Tuning a minibinder against glycerol-3-phosphate cytidylyltransferase

We start with a 74-residue minibinder that lays its second and third helices against bacterial glycerol-3-phosphate cytidylyltransferase.

The target sequence: MKKVITYGTFDLLHPGHIHLLRRARALGDYLIVGVSTDDFNHKKNKNAFHNYADRRTIVEAIRYVDQVIPETSWEQKPDDILTYDIDIFVMGDDWRGQFDDLKTYCDVVYLPRTTGISTSKIKKSHLF

The starting binder: MLTPEEERARELYEMGAGEVAPLVPGYLRQREKHGDKVKDKVLRTFRKSLSPEMAAIYLEYLEIRAAQLKREAQ

Predicted structure:
């Protein structure tokens, strides 16, 4: 089983979030999503419109998401990769290079959030 | 005068393990938290893009340097 993880606040969900999650899920067999807690967003100088509990509930309902965990710190990511035996760490392209230290523990993939990677074909329908 | 351990680390560095020298502190932190699980995970990851020989060289370097760093901190 190839496990994929990604992180974000996922506030006020929009199609870009769904495109990212679908592409992340297509890289493997099981997608874990770290959703930023309200306390962690505060440390990042961010205020989400929906609180953590509501954002978690919304993300858990997305068909591409297999598991949600809280994101509580910047240092959490290597721990999660080891705890859940993650094969692929995924972030949006605007983070490119910032998580390359995780390459010690798993594959690191940055996905364009715009038209550069169109969703033209879902891997499942194309591979079979 | 280098100890045998320090000589081995220098040898591994020159064989190519210098590429992972910046990763030593992070490796130590994870090694202390998760134990041998980290060693296995890192080896699997290295072997995706490196020959078995180079993966072993990288890992041995991380192990030696992490142990040295831990002792220096005590």
């Amino acid at each position: 089983m190839k496990k994929v993880i990604t992180y974000g606040t996922f506030d006020l969900l929009h199609p870009g979030h769904i495109h990212l999650l679908r592409r992340a899920r297509a890289l493997g067999d099981y997608l874990i999503v770290g959703v930023s807690t309200d306390d962690f967003n505060h440390k990042k100088n961010k205020n989400a419109f929906h609180n953590y509990a509501d954002r978690r509930t919304i993300v858990e309902a997305i068909r591409y998401v297999d598991q949600v965990i809280p994101e509580t710190s910047w240092e959490q990511k290597p721990d999660d990769i080891l705890t859940y035996d993650i094969d692929i760490f995924v972030m949006g392209d605007d983070w490119r290079g910032q998580f390359d230290d995780l390459k010690t523990y798993c594959d690191v993939v940055y996905l364009p959030r715009t038209t550069g990677i169109s969703t033209s074909k879902i891997k499942k329908s194309h591979l079979f | 005068m280098l100890t045998p351990e320090e000589e081995r680390a220098r040898e591994l560095y020159e064989m190519g393990a210098g590429e992972v020298a910046p990763l030593v502190p992070g490796y130590l932190r994870q090694r202390e938290k998760h134990g041998d699980k980290v060693k296995d995970k890192v080896l699997r990851t290295f072997r995706k893009s490196l020959s078995p020989e180079m993966a072993a060289i990288y890992l041995e370097y991380l192990e030696i340097r992490a142990a040295q760093l831990k002792r220096e901190a005590q």

On the binder's second helix, Leu23 rests on target Thr104, Gln30 lies against Pro78, Leu82 and Tyr105, and Lys33 pairs with Asp79. Binder His34, Lys37, Val38 and Lys41 gather around target Leu82. Further along the third helix, Val42 and Thr45 meet target Thr104 and Tyr105, while Lys41 and Arg44 form salt bridges with target Asp85, and Lys48 with Asp107.

Structures and outcomes alike are computed rather than measured, with each mutation's effect inferred from how a model rates the interface. Every mutation is in the binder, and each variant is built on and compared with the current lead, initially the starting design.

Variant 1. With V38W, predicted affinity falls sharply. Val38 sits on the third helix against target Leu82, and with tryptophan there the binder has no reliable placement. The likely reading is that a large indole ring cannot fit where a compact side chain did.

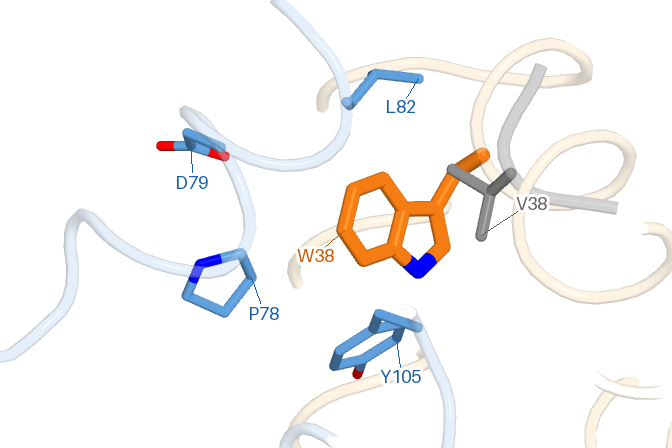
V38W near target Pro78, Asp79, Leu82 and Tyr105, with the old side chain gray, the new one orange and target residues blue. The close-ups each come from a single predicted structure, whose polar contacts are dashed; some don't hold up in repeat predictions, and the text doesn't count them.

Variant 2. K37H leaves predicted affinity about the same. Like the lysine, histidine lies against target Leu82 and hydrogen-bonds to its backbone. It also touches Asp85, and binder Gly26 gains a backbone hydrogen bond to target Tyr105. These additions bring no clear benefit, so we keep lysine.

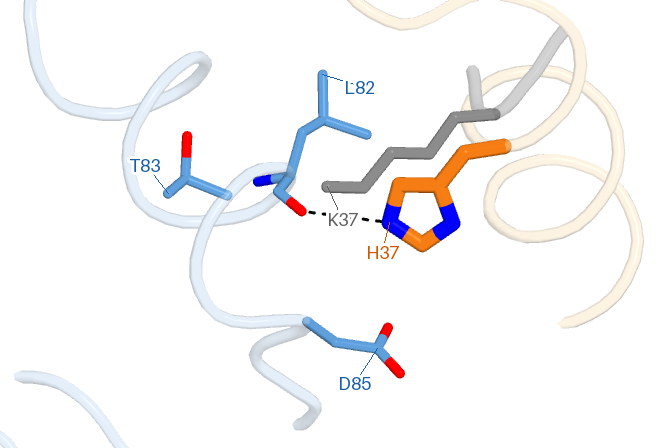
K37H beside target Leu82, Thr83 and Asp85.

Variant 3. We come to K48S, and predicted affinity holds steady. Lys48 forms a salt bridge with target Asp107, which the short serine only grazes. That charge pair seems to be worth little here, perhaps because water competes for it. The current lead stays.

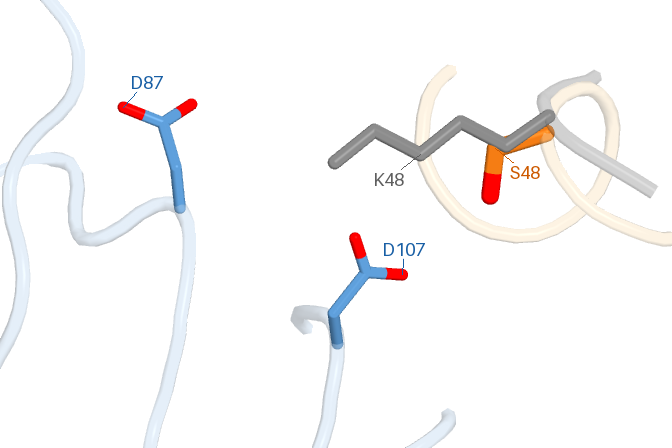
K48S with target Asp87 and Asp107.

Variant 4. K41N makes predicted affinity fall. Lys41 lies against target Leu82 and Tyr105, pairs with Asp85 and hydrogen-bonds to the backbone of Ile86. The asparagine variant has no dependable pose to inspect, but a short, neutral side chain presumably lacks both the reach and the charge for that job.

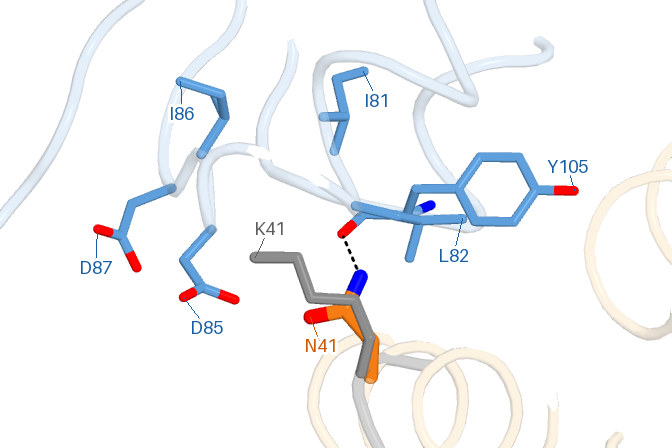
K41N among target Leu82, Asp85, Ile86 and Tyr105.

Variant 5. With Q30M, predicted affinity rises. Methionine meets the same target residues as glutamine, Pro78, Leu82 and Tyr105, and binder His34 now touches target Asp79. The patch is largely nonpolar, so a flexible, hydrophobic side chain probably suits it better than an amide that prefers water. This becomes the current lead.

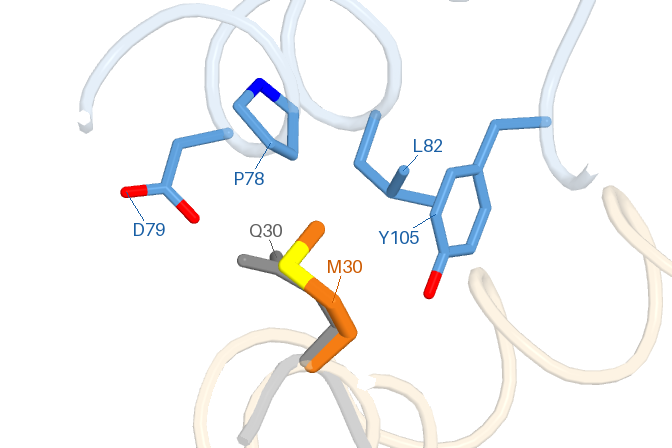
Q30M facing target Pro78, Asp79, Leu82 and Tyr105.

Variant 6. Predicted affinity is essentially unchanged by L23I. Either isomer rests on target Thr104, as we might expect of such similar side chains. Elsewhere, binder Thr45 gains a hydrogen bond to the Thr104 backbone and Lys48 settles against Asp107, to no evident advantage. Leucine remains.

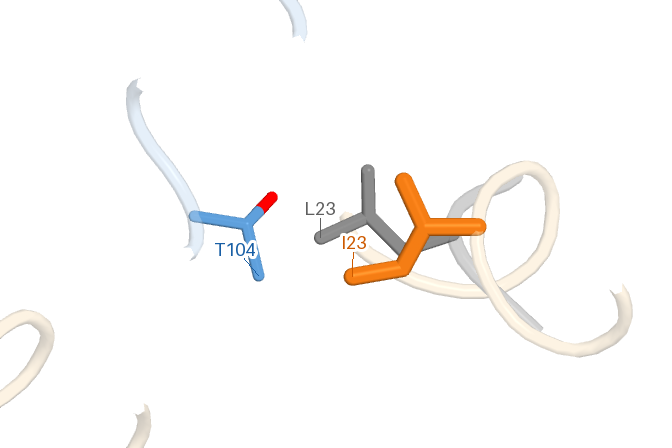
L23I next to target Thr104.

Variant 7. For T45F, predicted affinity falls. In the current lead, Thr45 touches target Thr104 and hydrogen-bonds to the backbone of Tyr105. Phenylalanine lies against Lys103 and Thr104 but cannot supply that bond. Other contacts go too: binder Leu23 with Thr104, Val42 with Tyr105, and Arg44 with Asp85. The ring appears to displace its neighbours while leaving target backbone without a polar partner.

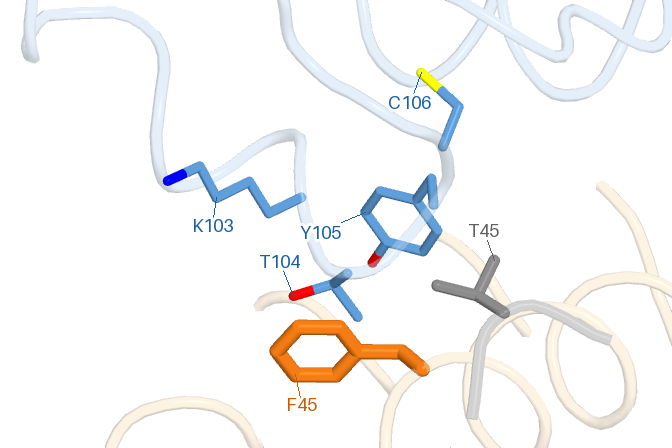
T45F against target Lys103, Thr104, Tyr105 and Cys106.

Variant 8. K37Y and V42N arrive together, and predicted affinity falls steeply. Lys37 was engaging target Leu82, and Val42 was covering Thr104 and Tyr105; now no convincing complex emerges. An amide may be a poor substitute on that nonpolar contact, or tyrosine may crowd Leu82. We cannot separate the two.

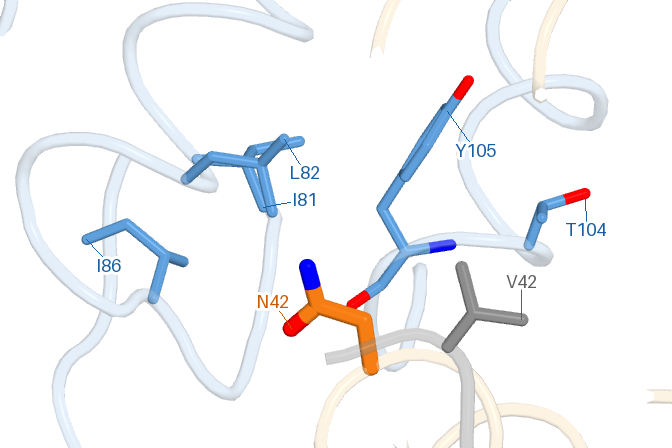
V42N near target Leu82, Thr104 and Tyr105.

Variant 9. Y27L brings a fall in predicted affinity. Both tyrosine and leucine at this second-helix position merely brush target Tyr105, so the contacts do not explain the loss. The aromatic ring might help support the binder's own helices, but that is conjecture.

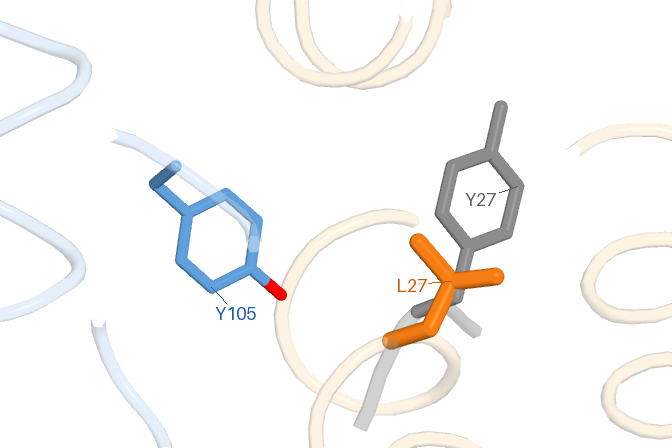
Y27L beside target Tyr105.

Variant 10. When T45W is combined with K48L, predicted affinity falls a long way, and the binder's position becomes uncertain. The new side chains replace the threonine that bonds to target Tyr105's backbone and the lysine that pairs with Asp107. Since serine was tolerated at 48 and phenylalanine hurt at 45, suspicion falls on the tryptophan, though neither mutation is tested alone.

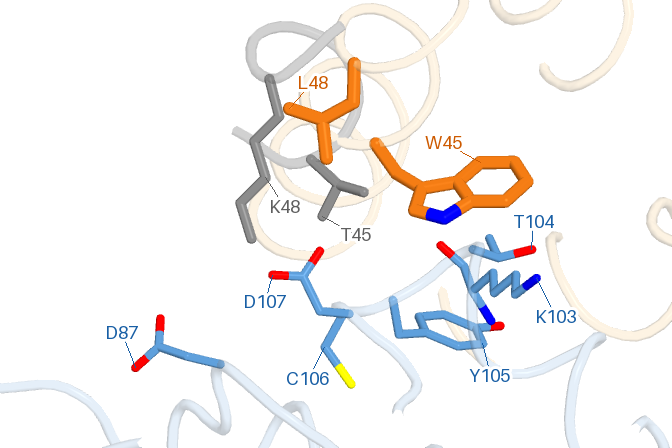
T45W and K48L with target Asp87 and the stretch from Lys103 to Asp107.

Variant 11. Under R29A plus T45L, predicted affinity falls heavily, with no trustworthy pose. Arg29, on the second helix, has no lasting contact with the target, whereas leucine at 45 gives up the hydrogen bond to target Tyr105. Another nonpolar residue facing that backbone is the more plausible cause, but we cannot exclude a contribution from the alanine.

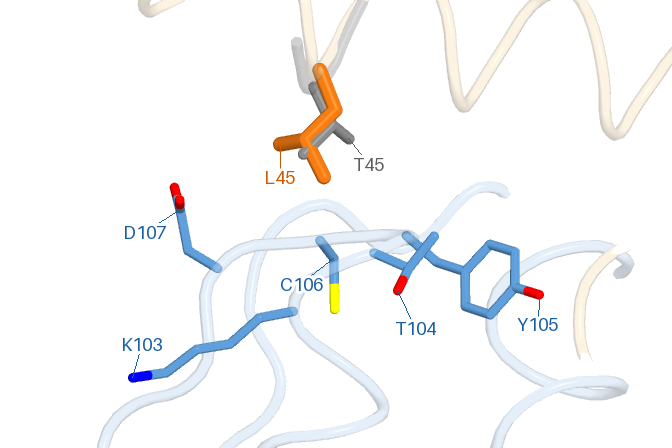
T45L along target Lys103 to Asp107.

Variant 12. The pair V38P and K48R sends predicted affinity down. Proline still touches target Leu82, and arginine extends the pairing with Asp107 to include Asp87, but binder Lys37 no longer rests on Leu82. Proline may disturb the third helix enough to outweigh the added charge pairing, although the individual effects are unknown.

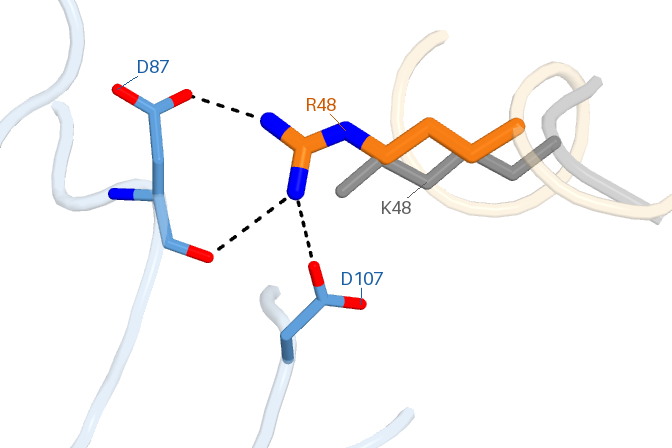
K48R with target Asp87 and Asp107.

Variant 13. With V42P, predicted affinity falls drastically. Valine was lying against target Thr104 and Tyr105, and the proline variant cannot be placed with any confidence. Proline lacks the backbone NH that a helix uses for hydrogen bonding, so it probably distorts the segment that carries much of this interface.

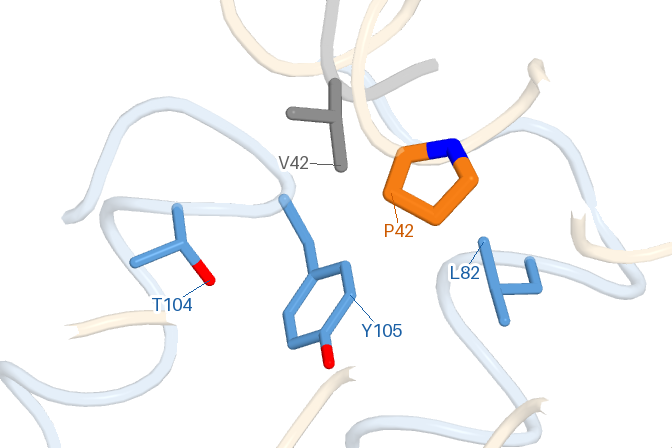
V42P near target Leu82, Thr104 and Tyr105.

Variant 14. R44F makes no appreciable difference to predicted affinity. The salt bridge from Arg44 to target Asp85 disappears, and phenylalanine finds no steady partner. Binder Lys41 also serves Asp85, which may make the arginine dispensable. With nothing gained, Arg44 stays.

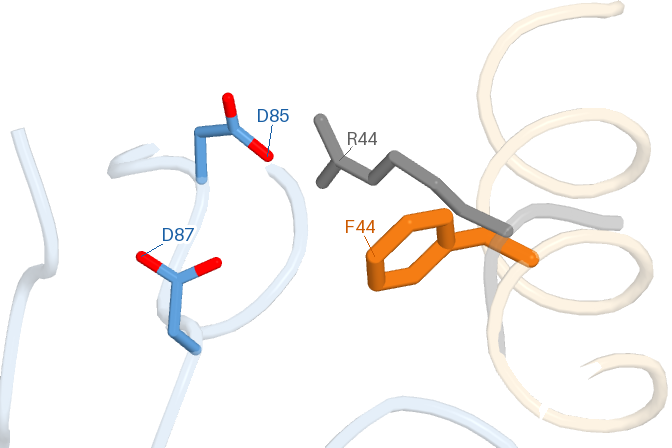
R44F beside target Asp85 and Asp87.

Variant 15. L23F comes with T45N, and predicted affinity rises strongly. Phenylalanine at 23 lies against target Asp101, where leucine touched Thr104. Asparagine at 45 trades threonine's bond to the Tyr105 backbone for bonds to the backbone of Lys103 and Thr104, while resting on Tyr105 and Cys106. Binder Phe46 now meets Thr104, and Lys48 bonds to the backbone of Asp87. Some packing is lost: His34 with target Asp79, Val38 with Leu82, and Lys41 with Tyr105. A small amide seems well matched to exposed backbone, but the credit belongs to the pair, and both mutations enter the current lead.

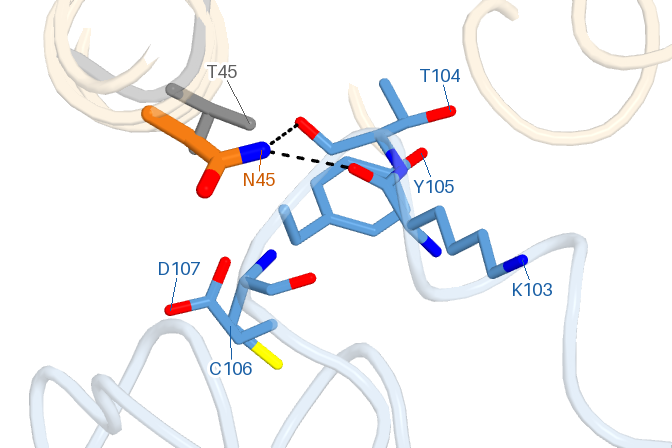
T45N along target Lys103 to Asp107.

Variant 16. After V38A, predicted affinity falls. By now Val38 only skims target Leu82 and Tyr105, as does alanine. Binder His34, Lys41 and Asn45 actually gain contact with target Asp79, Tyr105 and Thr104, respectively, so the contacts offer no clear explanation. Valine may fill a space that alanine leaves loose and tryptophan overfills.

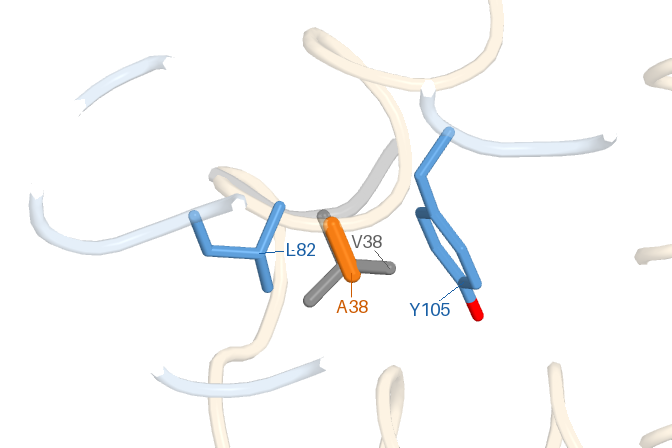
V38A near target Leu82 and Tyr105.

Variant 17. E32M leaves predicted affinity roughly level. Neither glutamate nor methionine at this second-helix position keeps contact with the target, so the new hydrophobic side chain has no target surface to cover. We keep glutamate.

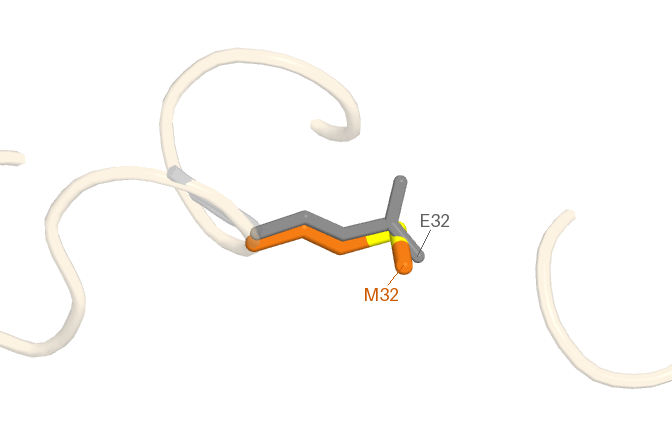
E32M, with no target residue close enough to be drawn.

Variant 18. With F46Y, predicted affinity rises. Both rings lie against target Thor104's side of the site, touching that threonine. Tyrosine's hydroxyl may suit this partly polar surroundings, but no new hydrogen bond from it appears, so the contacts leave the gain unexplained. The mutation is kept.

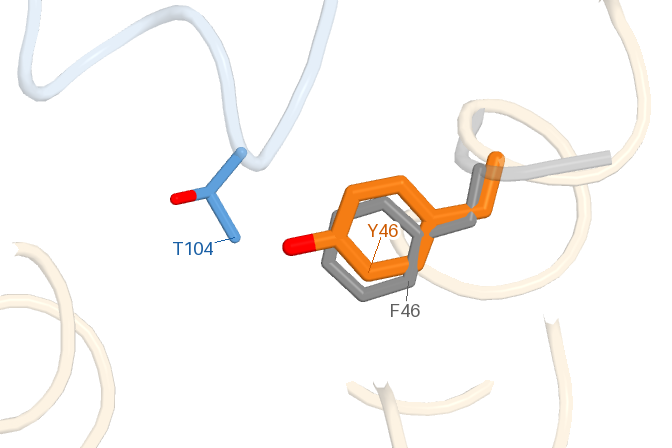
F46Y against target Thr104.

That last variant is the best overall. It carries L23F, Q30M, T45N and F46Y, its interface is modelled with confidence, and its predicted affinity is far above that of the starting design.

The final binder: MLTPEEERARELYEMGAGEVAPFVPGYLRMREKHGDKVKDKVLRNYRKSLSPEMAAIYLEYLEIRAAQLKREAQ

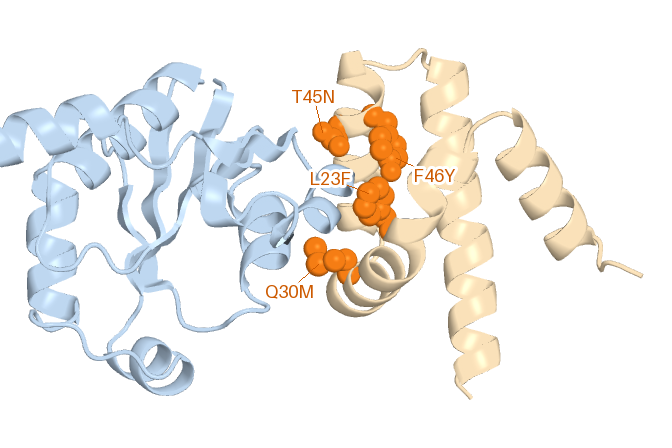
The whole final complex, with the target pale blue, the binder pale orange and the side chains that differ from the start as orange spheres.

So what does this target want? The predictions favor nonpolar cover for its Pro78, Leu82 and Tyr105, with methionine at binder position 30 and compact valines retained at 38 and 42. They favor a long, positive side chain at 41, reaching target Asp85 and the backbone of Ile86. Against the target backbone around Lys103 to Tyr105, they favor a small hydrogen-bonding residue at 45, best seen as asparagine together with phenylalanine at 23. Tyrosine is preferred at 46, on target Thr104, and is worth keeping at 27.

The salt bridges from binder positions 44 and 48 each look expendable, and position 37 accepts histidine. What the predictions discourage is a large nonpolar side chain at 45, tryptophan or alanine at 38, a short neutral residue at 41, and proline in the third helix.